Student: The target is a nucleotidyltransferase domain-containing protein from Rubrivirga.

Target sequence: MSTHADPAEDPLVRPLVAQIVAEFDPLRVVLFGSRAAGTARPDSDVDLLVVMPDGTPRRRAMVEIGARLPRPGVGIDLLVTTPAVLAQHGDNPGLVYREILRTGRTLYDAKAAPLLARAVL

Starting nanobody, numbered sequentially along the chain: DVQLVESGGGLVQAGGSLRVSCAASGRTSSISAMGWFRQAPGKEREFVAAIDWDFGVTYYADSVKGRFTISRDSAKNTVYLQMNSLKPEDTAVYYCAAQRVSGGGNIDSQEAYNYWGQGTQVTVSS

The two are predicted to dock like this:
Amino acid sequence: MSTHADPAEDPLVRPLVAQIVAEFDPLRVVLFGSRAAGTARPDSDVDLLVVMPDGTPRRRAMVEIGARLPRPGVGIDLLVTTPAVLAQHGDNPGLVYREILRTGRTLYDAKAAPLLARAVL
Amino acid sequence: DVQLVESGGGLVQAGGSLRVSCAASGRTSSISAMGWFRQAPGKEREFVAAIDWDFGVTYYADSVKGRFTISRDSAKNTVYLQMNSLKPEDTAVYYCAAQRVSGGGNIDSQEAYNYWGQGTQVTVSS
């Protein structure tokens, strides 16, 4: 593995993102918190924001995704949002989503990664 | 790859308005955010504004909040910066920048941006 690990290659993070993508078809997965900032300890939580399509019941999606994730030996902090919530409330400085999108690391984006990979193959 | 071309710079009186544009071409599907940075003579380049490409969430430096508005036209792969109530301290070269999906992070940090335009001069006279 790399000497200065990319969060996308982190063995605690990568399987979580892969499972979310495979099973739930999110629009975007964003790593936030200490692991995105590069200040994480080995036992730090994995903090993920999952952007699901409009119409997704966010609280139910959060429970369902959390129930499906493998247990990596650290805590998982999972938040779910949608484009409509982000468009309407994303500029509100009192809401966590704005800061997550400002400083977080995007680990998956449906618009770019799988379409580009499929187009090349 | 991605090429960024700024336009719309110029000379304007203090209190006036100006709109700059940035058109992206190439592999634009790989862009997750676009933004504007500026550099005045003898100063370091600083963040001005950014917009998340897919969801339209906007971010502004404190010095421009309420005066500048960033917007996008995703059909044209173009971002706009509307600058109102301009002040002499807004004089700078304005650079368009784009953040790649896999590179993400600090939307207000120039180190998080992968693609840069050549810049357009904005001069605000007193």

Tutor: The structures and binding changes are all computed, not measured, and reflect how a prediction model judges each variant's interface.

Student: What does the nanobody swap Trp53→Gly do?

Tutor: It ranks worse, so the starting sequence remains the parent. Trp53, in CDR2, only grazes the target's Lys111, yet with glycine the nanobody has no reliable placement. So light a contact does not explain the loss; perhaps the large ring helps shape the loop.

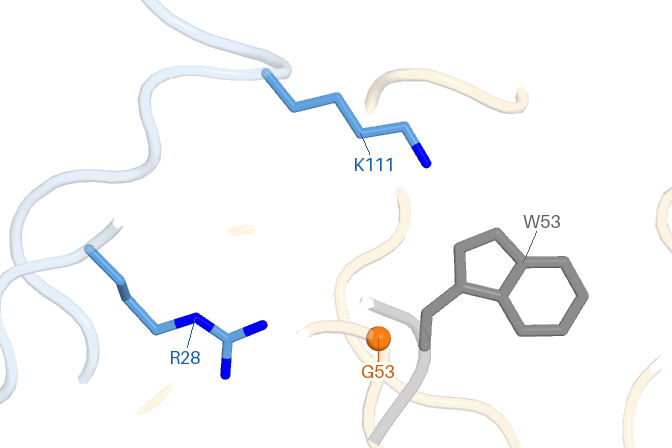
Trp53→Gly overlaid on the parent pose near target Arg28 and Lys111, with the old side chain gray, the new residue orange and the target blue. Dashes in these pictures mark polar contacts in a single prediction; a bond that most other predictions lack is treated as absent in the text.

Student: What about Phe55→Met with Asp108→Ser?

Tutor: The pair is expected to reduce affinity sharply. In the parent sequence, Phe55 of CDR2 nestles against target Leu27, Arg28, Val51, Pro83 and Leu86, a mostly hydrophobic patch suited to an aromatic ring. Asp108 of CDR3 forms a salt bridge with target Arg102. The variant's pose is uncertain, and losing either the ring or the charge could be responsible.

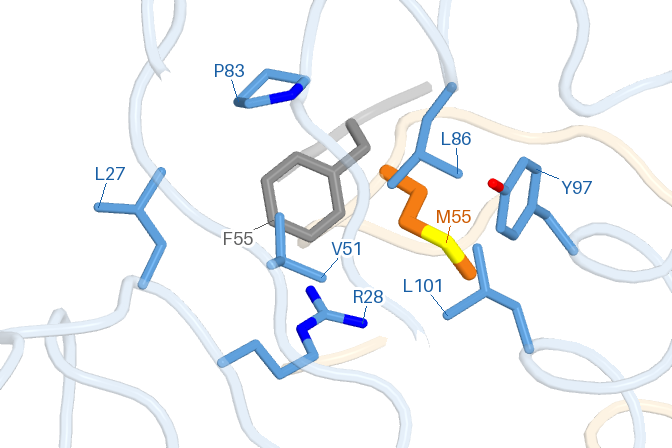
Phe55→Met overlaid on the parent pose, among target residues including Leu27, Val51, Pro83 and Leu86.

Student: And Asp54→Ser, Tyr59→Val and Ser102→Ala together?

Tutor: The modelled interface deteriorates. The parent's Asp54 makes salt bridges with target Arg28 and Lys111, though it lies near the target's negative Asp109. Its Tyr59 rests against target Arg98 and Arg102 and hydrogen-bonds to the Arg98 backbone, while its Ser102 just brushes target Arg105. Valine lacks tyrosine's reach and hydroxyl, which may matter, but there is no dependable pose and no swap is isolated.

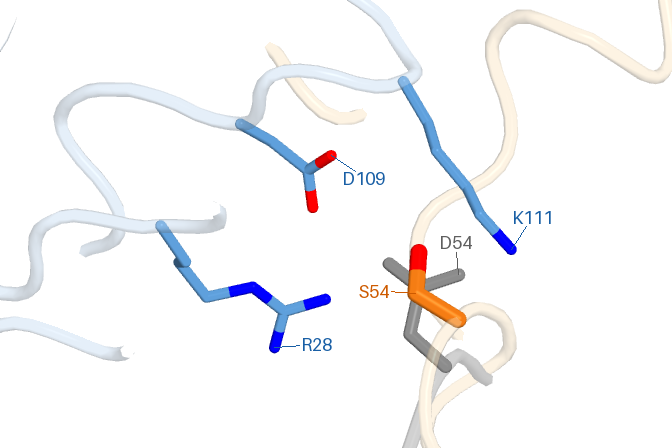
Asp54→Ser beside target Arg28, Asp109 and Lys111.

Student: How does Ser32→Pro fare?

Tutor: It is predicted to boost binding greatly, and this design becomes the parent sequence. In CDR1, serine hardly reaches target Arg28, whereas proline sits against Thr106 on a target strand. Nanobody Ser102 gains a backbone hydrogen bond with that threonine, and nanobody Asn106 gains a hydrogen bond to target Arg102. Some packing is lost, between Tyr59 and target Arg98 and between Val101 and target Asp109 and Ala112. Proline may help both by adding a nonpolar contact and by stiffening the loop.

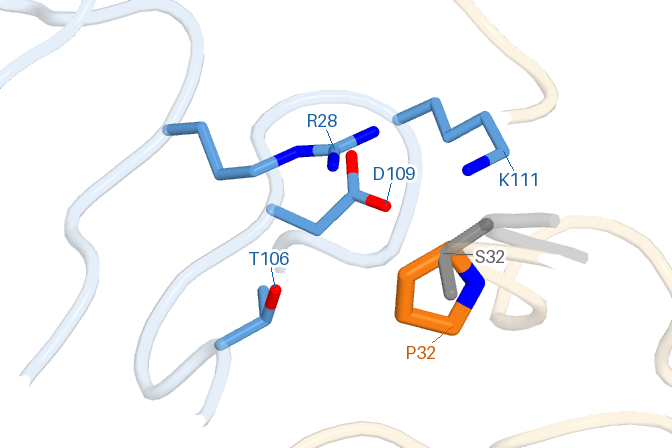
Ser32→Pro with target Arg28, Thr106, Asp109 and Lys111.

Student: On that parent, what do Gly104→Thr and Ile107→Val do?

Tutor: The modelled interaction gets much weaker. In CDR3, Gly104 lightly touches the target's Gly104 and Arg105, while Ile107 lies against target Arg102 and shares a backbone hydrogen bond with it. The variant cannot be placed reliably. Threonine might restrict a turn that needs glycine, or the shorter valine might pack less well.

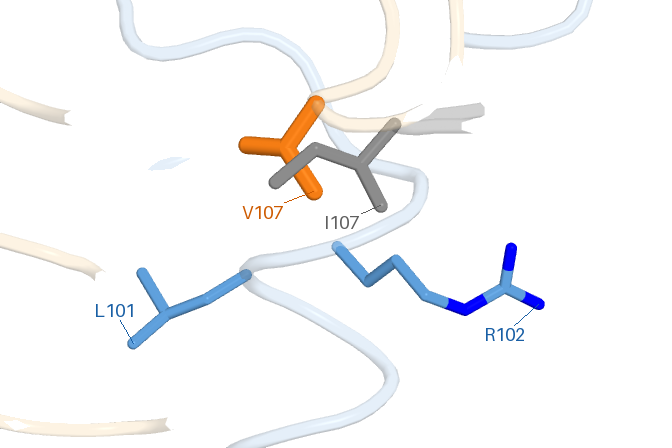
Ile107→Val near target Leu101 and Arg102.

Student: Suppose the swaps are Val57→Leu, Val101→Leu and Ile107→Tyr.

Tutor: That design ranks far worse. In the parent, Val57 leans on target Arg98, Val101 skims target Thr106 through Asp109 and Ala112, and Ile107 meets target Arg102. All three replacements are larger, so crowding is plausible, though no trustworthy pose shows it.

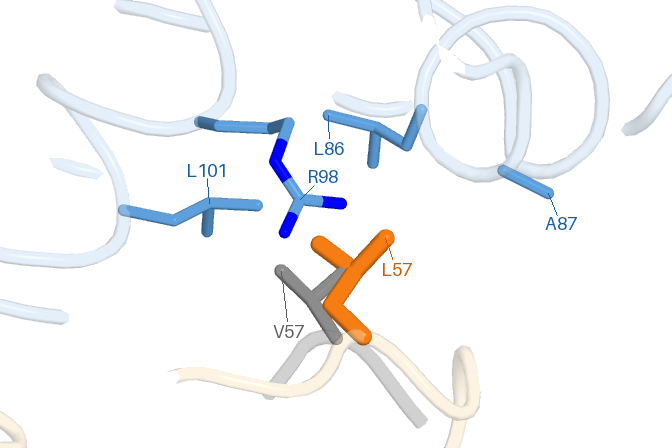
Val57→Leu with target Leu86, Ala87, Arg98 and Leu101.

Student: What comes of Thr28→Asp, Gly104→Asp and Gly105→Asp?

Tutor: They are predicted to diminish binding severely. The nanobody's Thr28 has only a glancing contact with target Lys111, but its Gly105 bonds backbone to backbone with target Gly104. The new contacts are unresolved. Replacing adjacent glycines with aspartates restricts the backbone and puts like charges together, which could distort CDR3.

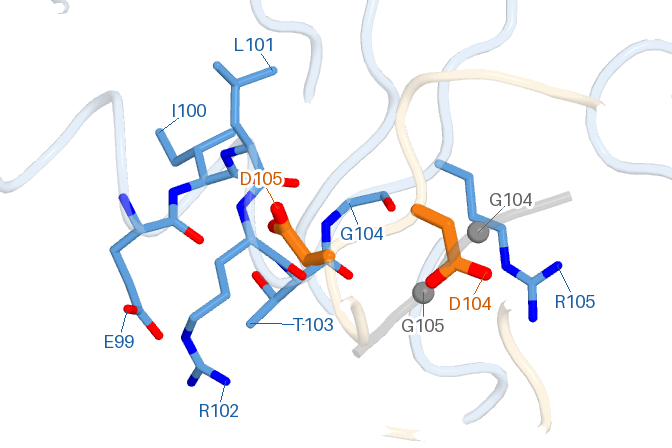
Gly105→Asp and Gly104→Asp overlaid on the parent pose, beside target Glu99 through Arg105.

Student: How about Pro32→Ser, Gly105→Tyr and Asp108→Glu?

Tutor: The modelled interface deteriorates badly, leaving no clear pose. This undoes the helpful proline against target Thr106, adds bulk where the nanobody's backbone meets target Gly104, and lengthens the acid paired with target Arg102. The reversion alone might account for the loss, so we learn little about the other two.

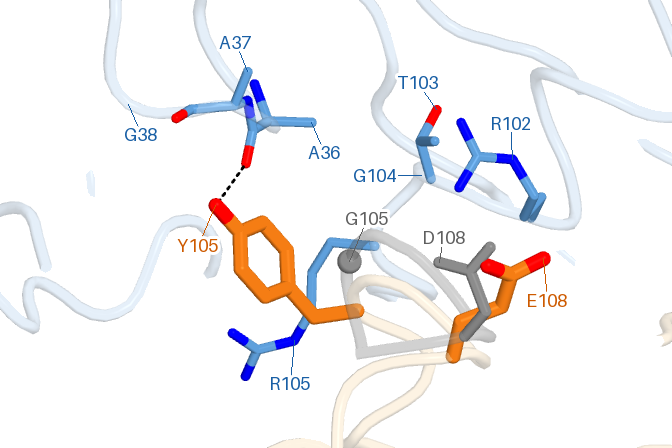
Gly105→Tyr and Asp108→Glu near target Ala36 through Gly38 and Arg102 through Arg105.

Student: And Ser29→Leu with Tyr59→Leu?

Tutor: A large reduction in affinity is expected. Ser29 in CDR1 makes only faint contact with target Lys111 and Ala112, whereas Tyr59 bonds to the target's Arg98 backbone and lies against its Arg102. Flat aromatic rings pack well along arginine, so losing the ring is a reasonable suspect, though the variant's placement is uncertain.

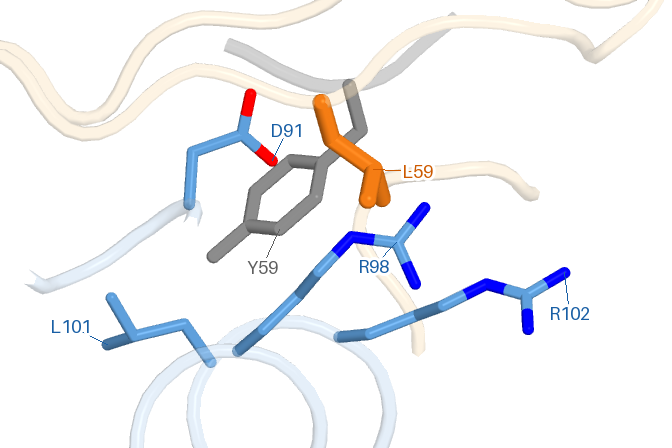
Tyr59→Leu with target Asp91, Arg98, Leu101 and Arg102.

Student: What does Gly103→Lys do alone?

Tutor: It ranks far worse. This CDR3 glycine just brushes target Arg105 and Thr106, and with lysine no convincing pose emerges. A long, positive side chain may be repelled by that arginine, or the loop may need glycine's flexibility.

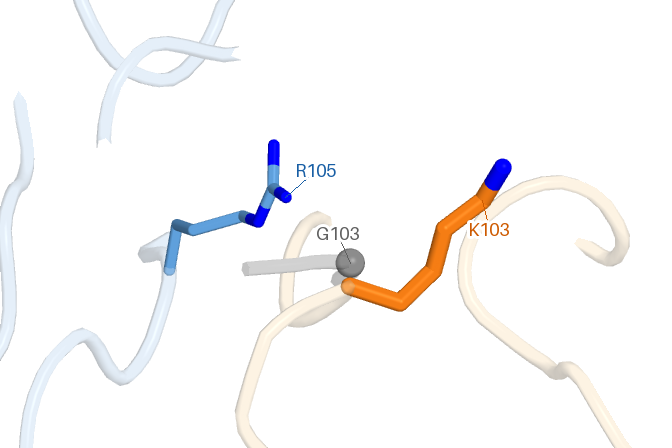
Gly103→Lys beside target Arg105.

Student: What happens with Ser29→Gly, Asp54→Ser and Phe55→Arg?

Tutor: The modelled interaction becomes far weaker. Ser29 has little contact to lose, but the other swaps remove the acid paired with target Arg28 and Lys111 and the ring covering the hydrophobic patch. Arginine seems poorly suited to that patch, especially beside the target's own Arg28. With several swaps and no settled pose, that remains an inference.

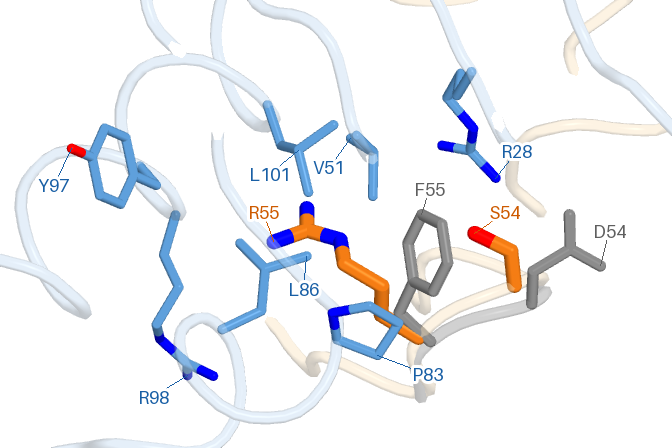
Phe55→Arg and Asp54→Ser overlaid on the parent pose, near target residues including Arg28, Val51, Pro83 and Leu86.

Student: And Gly105→Glu by itself?

Tutor: It is expected to reduce affinity greatly. The parent's glycine makes the backbone hydrogen bond with target Gly104, while the glutamate variant has no reliable binding position. A long, charged side chain may fit poorly where the chains approach so closely.

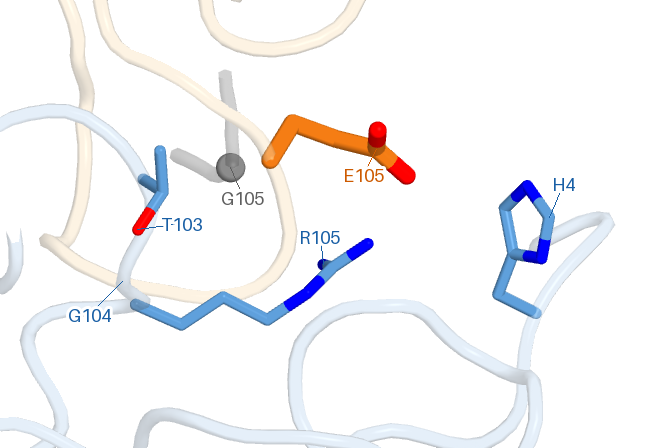
Gly105→Glu overlaid on the parent pose, with target His4, Thr103, Gly104 and Arg105.

Student: How do Ile31→Val and Asp108→Gln fare?

Tutor: They are predicted to diminish binding sharply and are not kept. Ile31 in CDR1 has a backbone hydrogen bond to target Lys111, which valine could in principle retain, but neutral glutamine cannot reproduce Asp108's salt bridge with target Arg102. The lost charge is a plausible cause, though the pose is unresolved and neither swap is isolated.

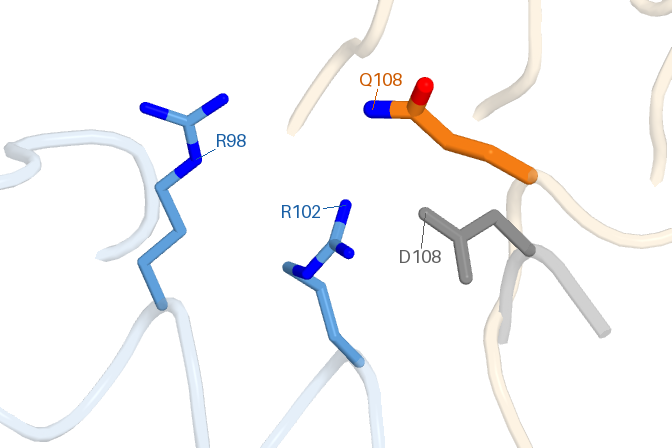
Asp108→Gln near target Arg98 and Arg102.

Student: What about Tyr59→Trp, Gly105→Pro and Ile107→Leu?

Tutor: The modelled interface improves, and all three join Ser32→Pro in the parent sequence. Trp59 gives up tyrosine's hydrogen bond to target Arg98 but covers the target helix at Leu101 as well as Arg102. Pro105, which has no backbone NH to donate, trades glycine's hydrogen bond for packing against target Ala36 and Arg105. Leu107 keeps isoleucine's contacts with target Arg102, and nanobody Asn106 gains backbone hydrogen bonds with target Arg102 and Thr103. Broader packing and a better-positioned loop may explain the gain, but the credit belongs to the set.

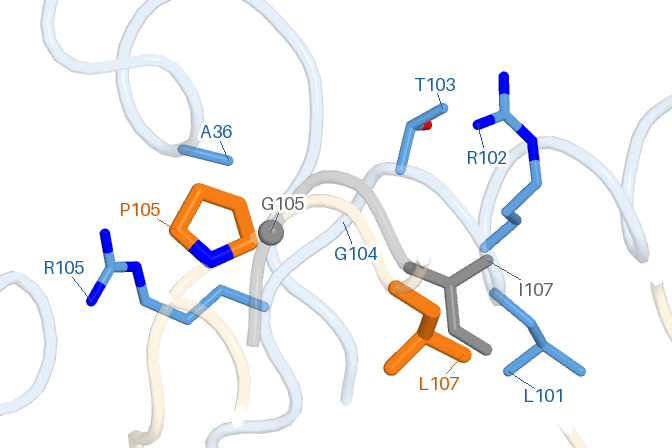
Gly105→Pro and Ile107→Leu with target Ala36 and Leu101 through Arg105.

Student: What do Trp53→Glu, Gly104→Gln and Pro105→Tyr do?

Tutor: The design ranks far worse. Glu53 loses tryptophan's light touch on target Lys111, and Gln104 makes the same faint contacts as glycine. Tyr105 keeps proline's partners and adds target Pro7, while Ser102 gains a hydrogen bond to target Asp109. However, Ile31 loses its bond to target Lys111, and Pro32 and Val101 no longer pack against target Thr106 and Leu107, respectively. The new contacts apparently cannot offset those losses.

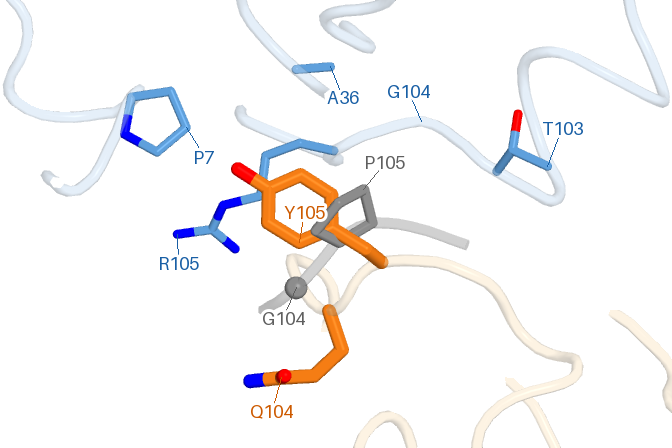
Pro105→Tyr and Gly104→Gln near target Pro7, Ala36 and Thr103 through Arg105.

Student: And Pro32→Asp, Pro105→Phe and Glu111→Pro?

Tutor: The modelled interaction weakens greatly, with no clear pose. Nanobody Glu111 has no stable target contact, but the parent's two prolines rest against target Thr106, Ala36 and Arg105. Replacing them may cost both fit and rigidity, and the new proline could also disturb CDR3.

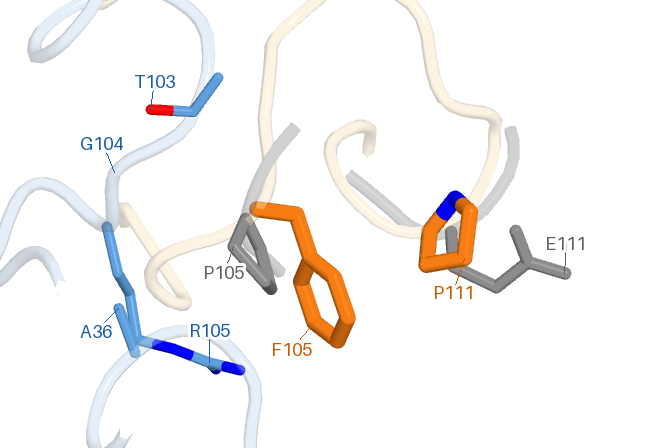
Pro105→Phe and Glu111→Pro overlaid on the parent pose, with target Ala36 and Thr103 through Arg105.

Student: How about Pro32→Asp with Phe55→Ile?

Tutor: Much lower affinity is expected. A charge replaces the proline against target Thr106, and a branched side chain replaces the ring on the hydrophobic patch. Isoleucine is nonpolar too, but may cover the patch less well. The placement is uncertain, and either swap could be responsible.

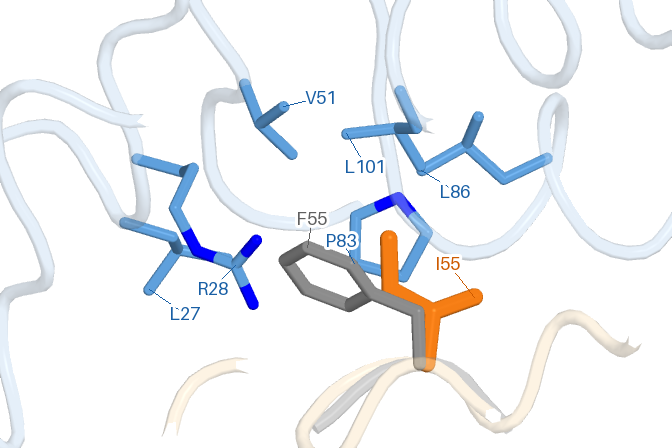
Phe55→Ile overlaid on the parent pose, among target residues including Leu27, Val51, Pro83 and Leu86.

Student: What comes of Asp54→Ser with Ser102→Gly?

Tutor: The pair is expected to enhance affinity and is kept. Ser54 gives up the salt bridges with target Arg28 and Lys111, now only grazing them, but also removes a negative charge near target Asp109. Gly102 preserves the backbone hydrogen bond with target Thr106. Less repulsion or an easier loop shape could explain the gain. Asp54→Ser also appears in two losing designs, so its own effect is unknown.

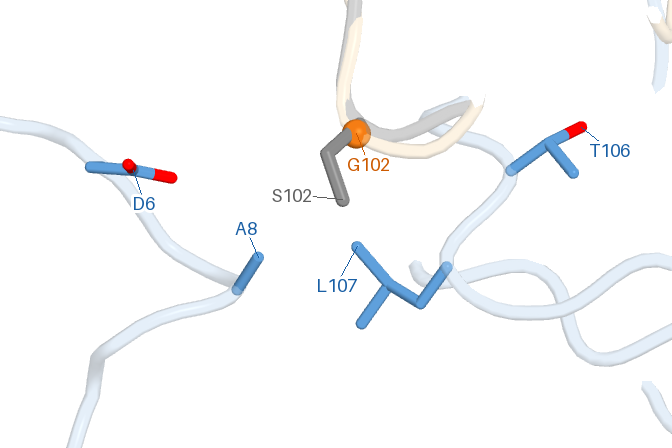
Ser102→Gly with target Asp6, Ala8, Thr106 and Leu107.

Student: Which design ranks best overall?

Tutor: This one, carrying Ser32→Pro, Asp54→Ser, Tyr59→Trp, Ser102→Gly, Gly105→Pro and Ile107→Leu. It ranks far better than the start, and its interface is confidently predicted.

Its sequence is: DVQLVESGGGLVQAGGSLRVSCAASGRTSSIPAMGWFRQAPGKEREFVAAIDWSFGVTWYADSVKGRFTISRDSAKNTVYLQMNSLKPEDTAVYYCAAQRVGGGPNLDSQEAYNYWGQGTQVTVSS

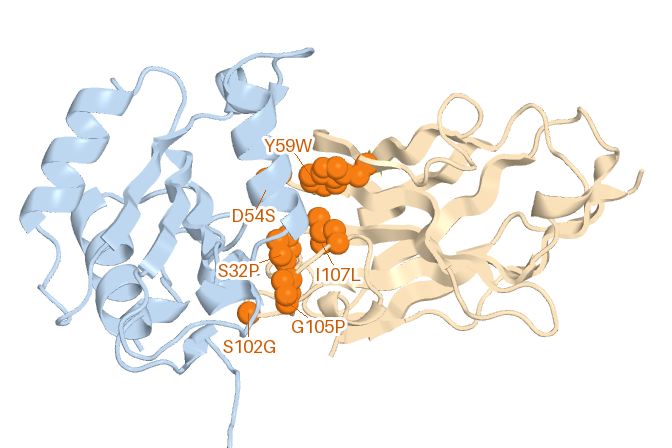
The whole final complex, with the target pale blue, the nanobody pale orange and side chains that differ from the start as orange spheres.

Student: What does this target want from a binder?

Tutor: The predictions favor aromatic rings in CDR2, with Phe55 on the target's hydrophobic patch and Trp59 against its Leu101 and Arg102. They favor keeping the acids Asp52 and Asp108 opposite target Arg28 and Arg102, although Asp52 is never varied. Compact Pro32 against target Thr106 is the clearest single gain, and the nearby CDR1 backbone bonds to target Lys111.

In CDR3, they favor a loop whose Gly102, Asn106 and Leu107 make backbone hydrogen bonds along the target's Arg102 to Thr106 stretch, with Pro105 packed alongside. They disfavor lysine at nanobody position 103, glutamate at 105 and glycine at 53, each of which loses alone. Designs replacing the nanobody's Pro32, Phe55, Gly104 or Asp108 also rank far worse, though always alongside other swaps.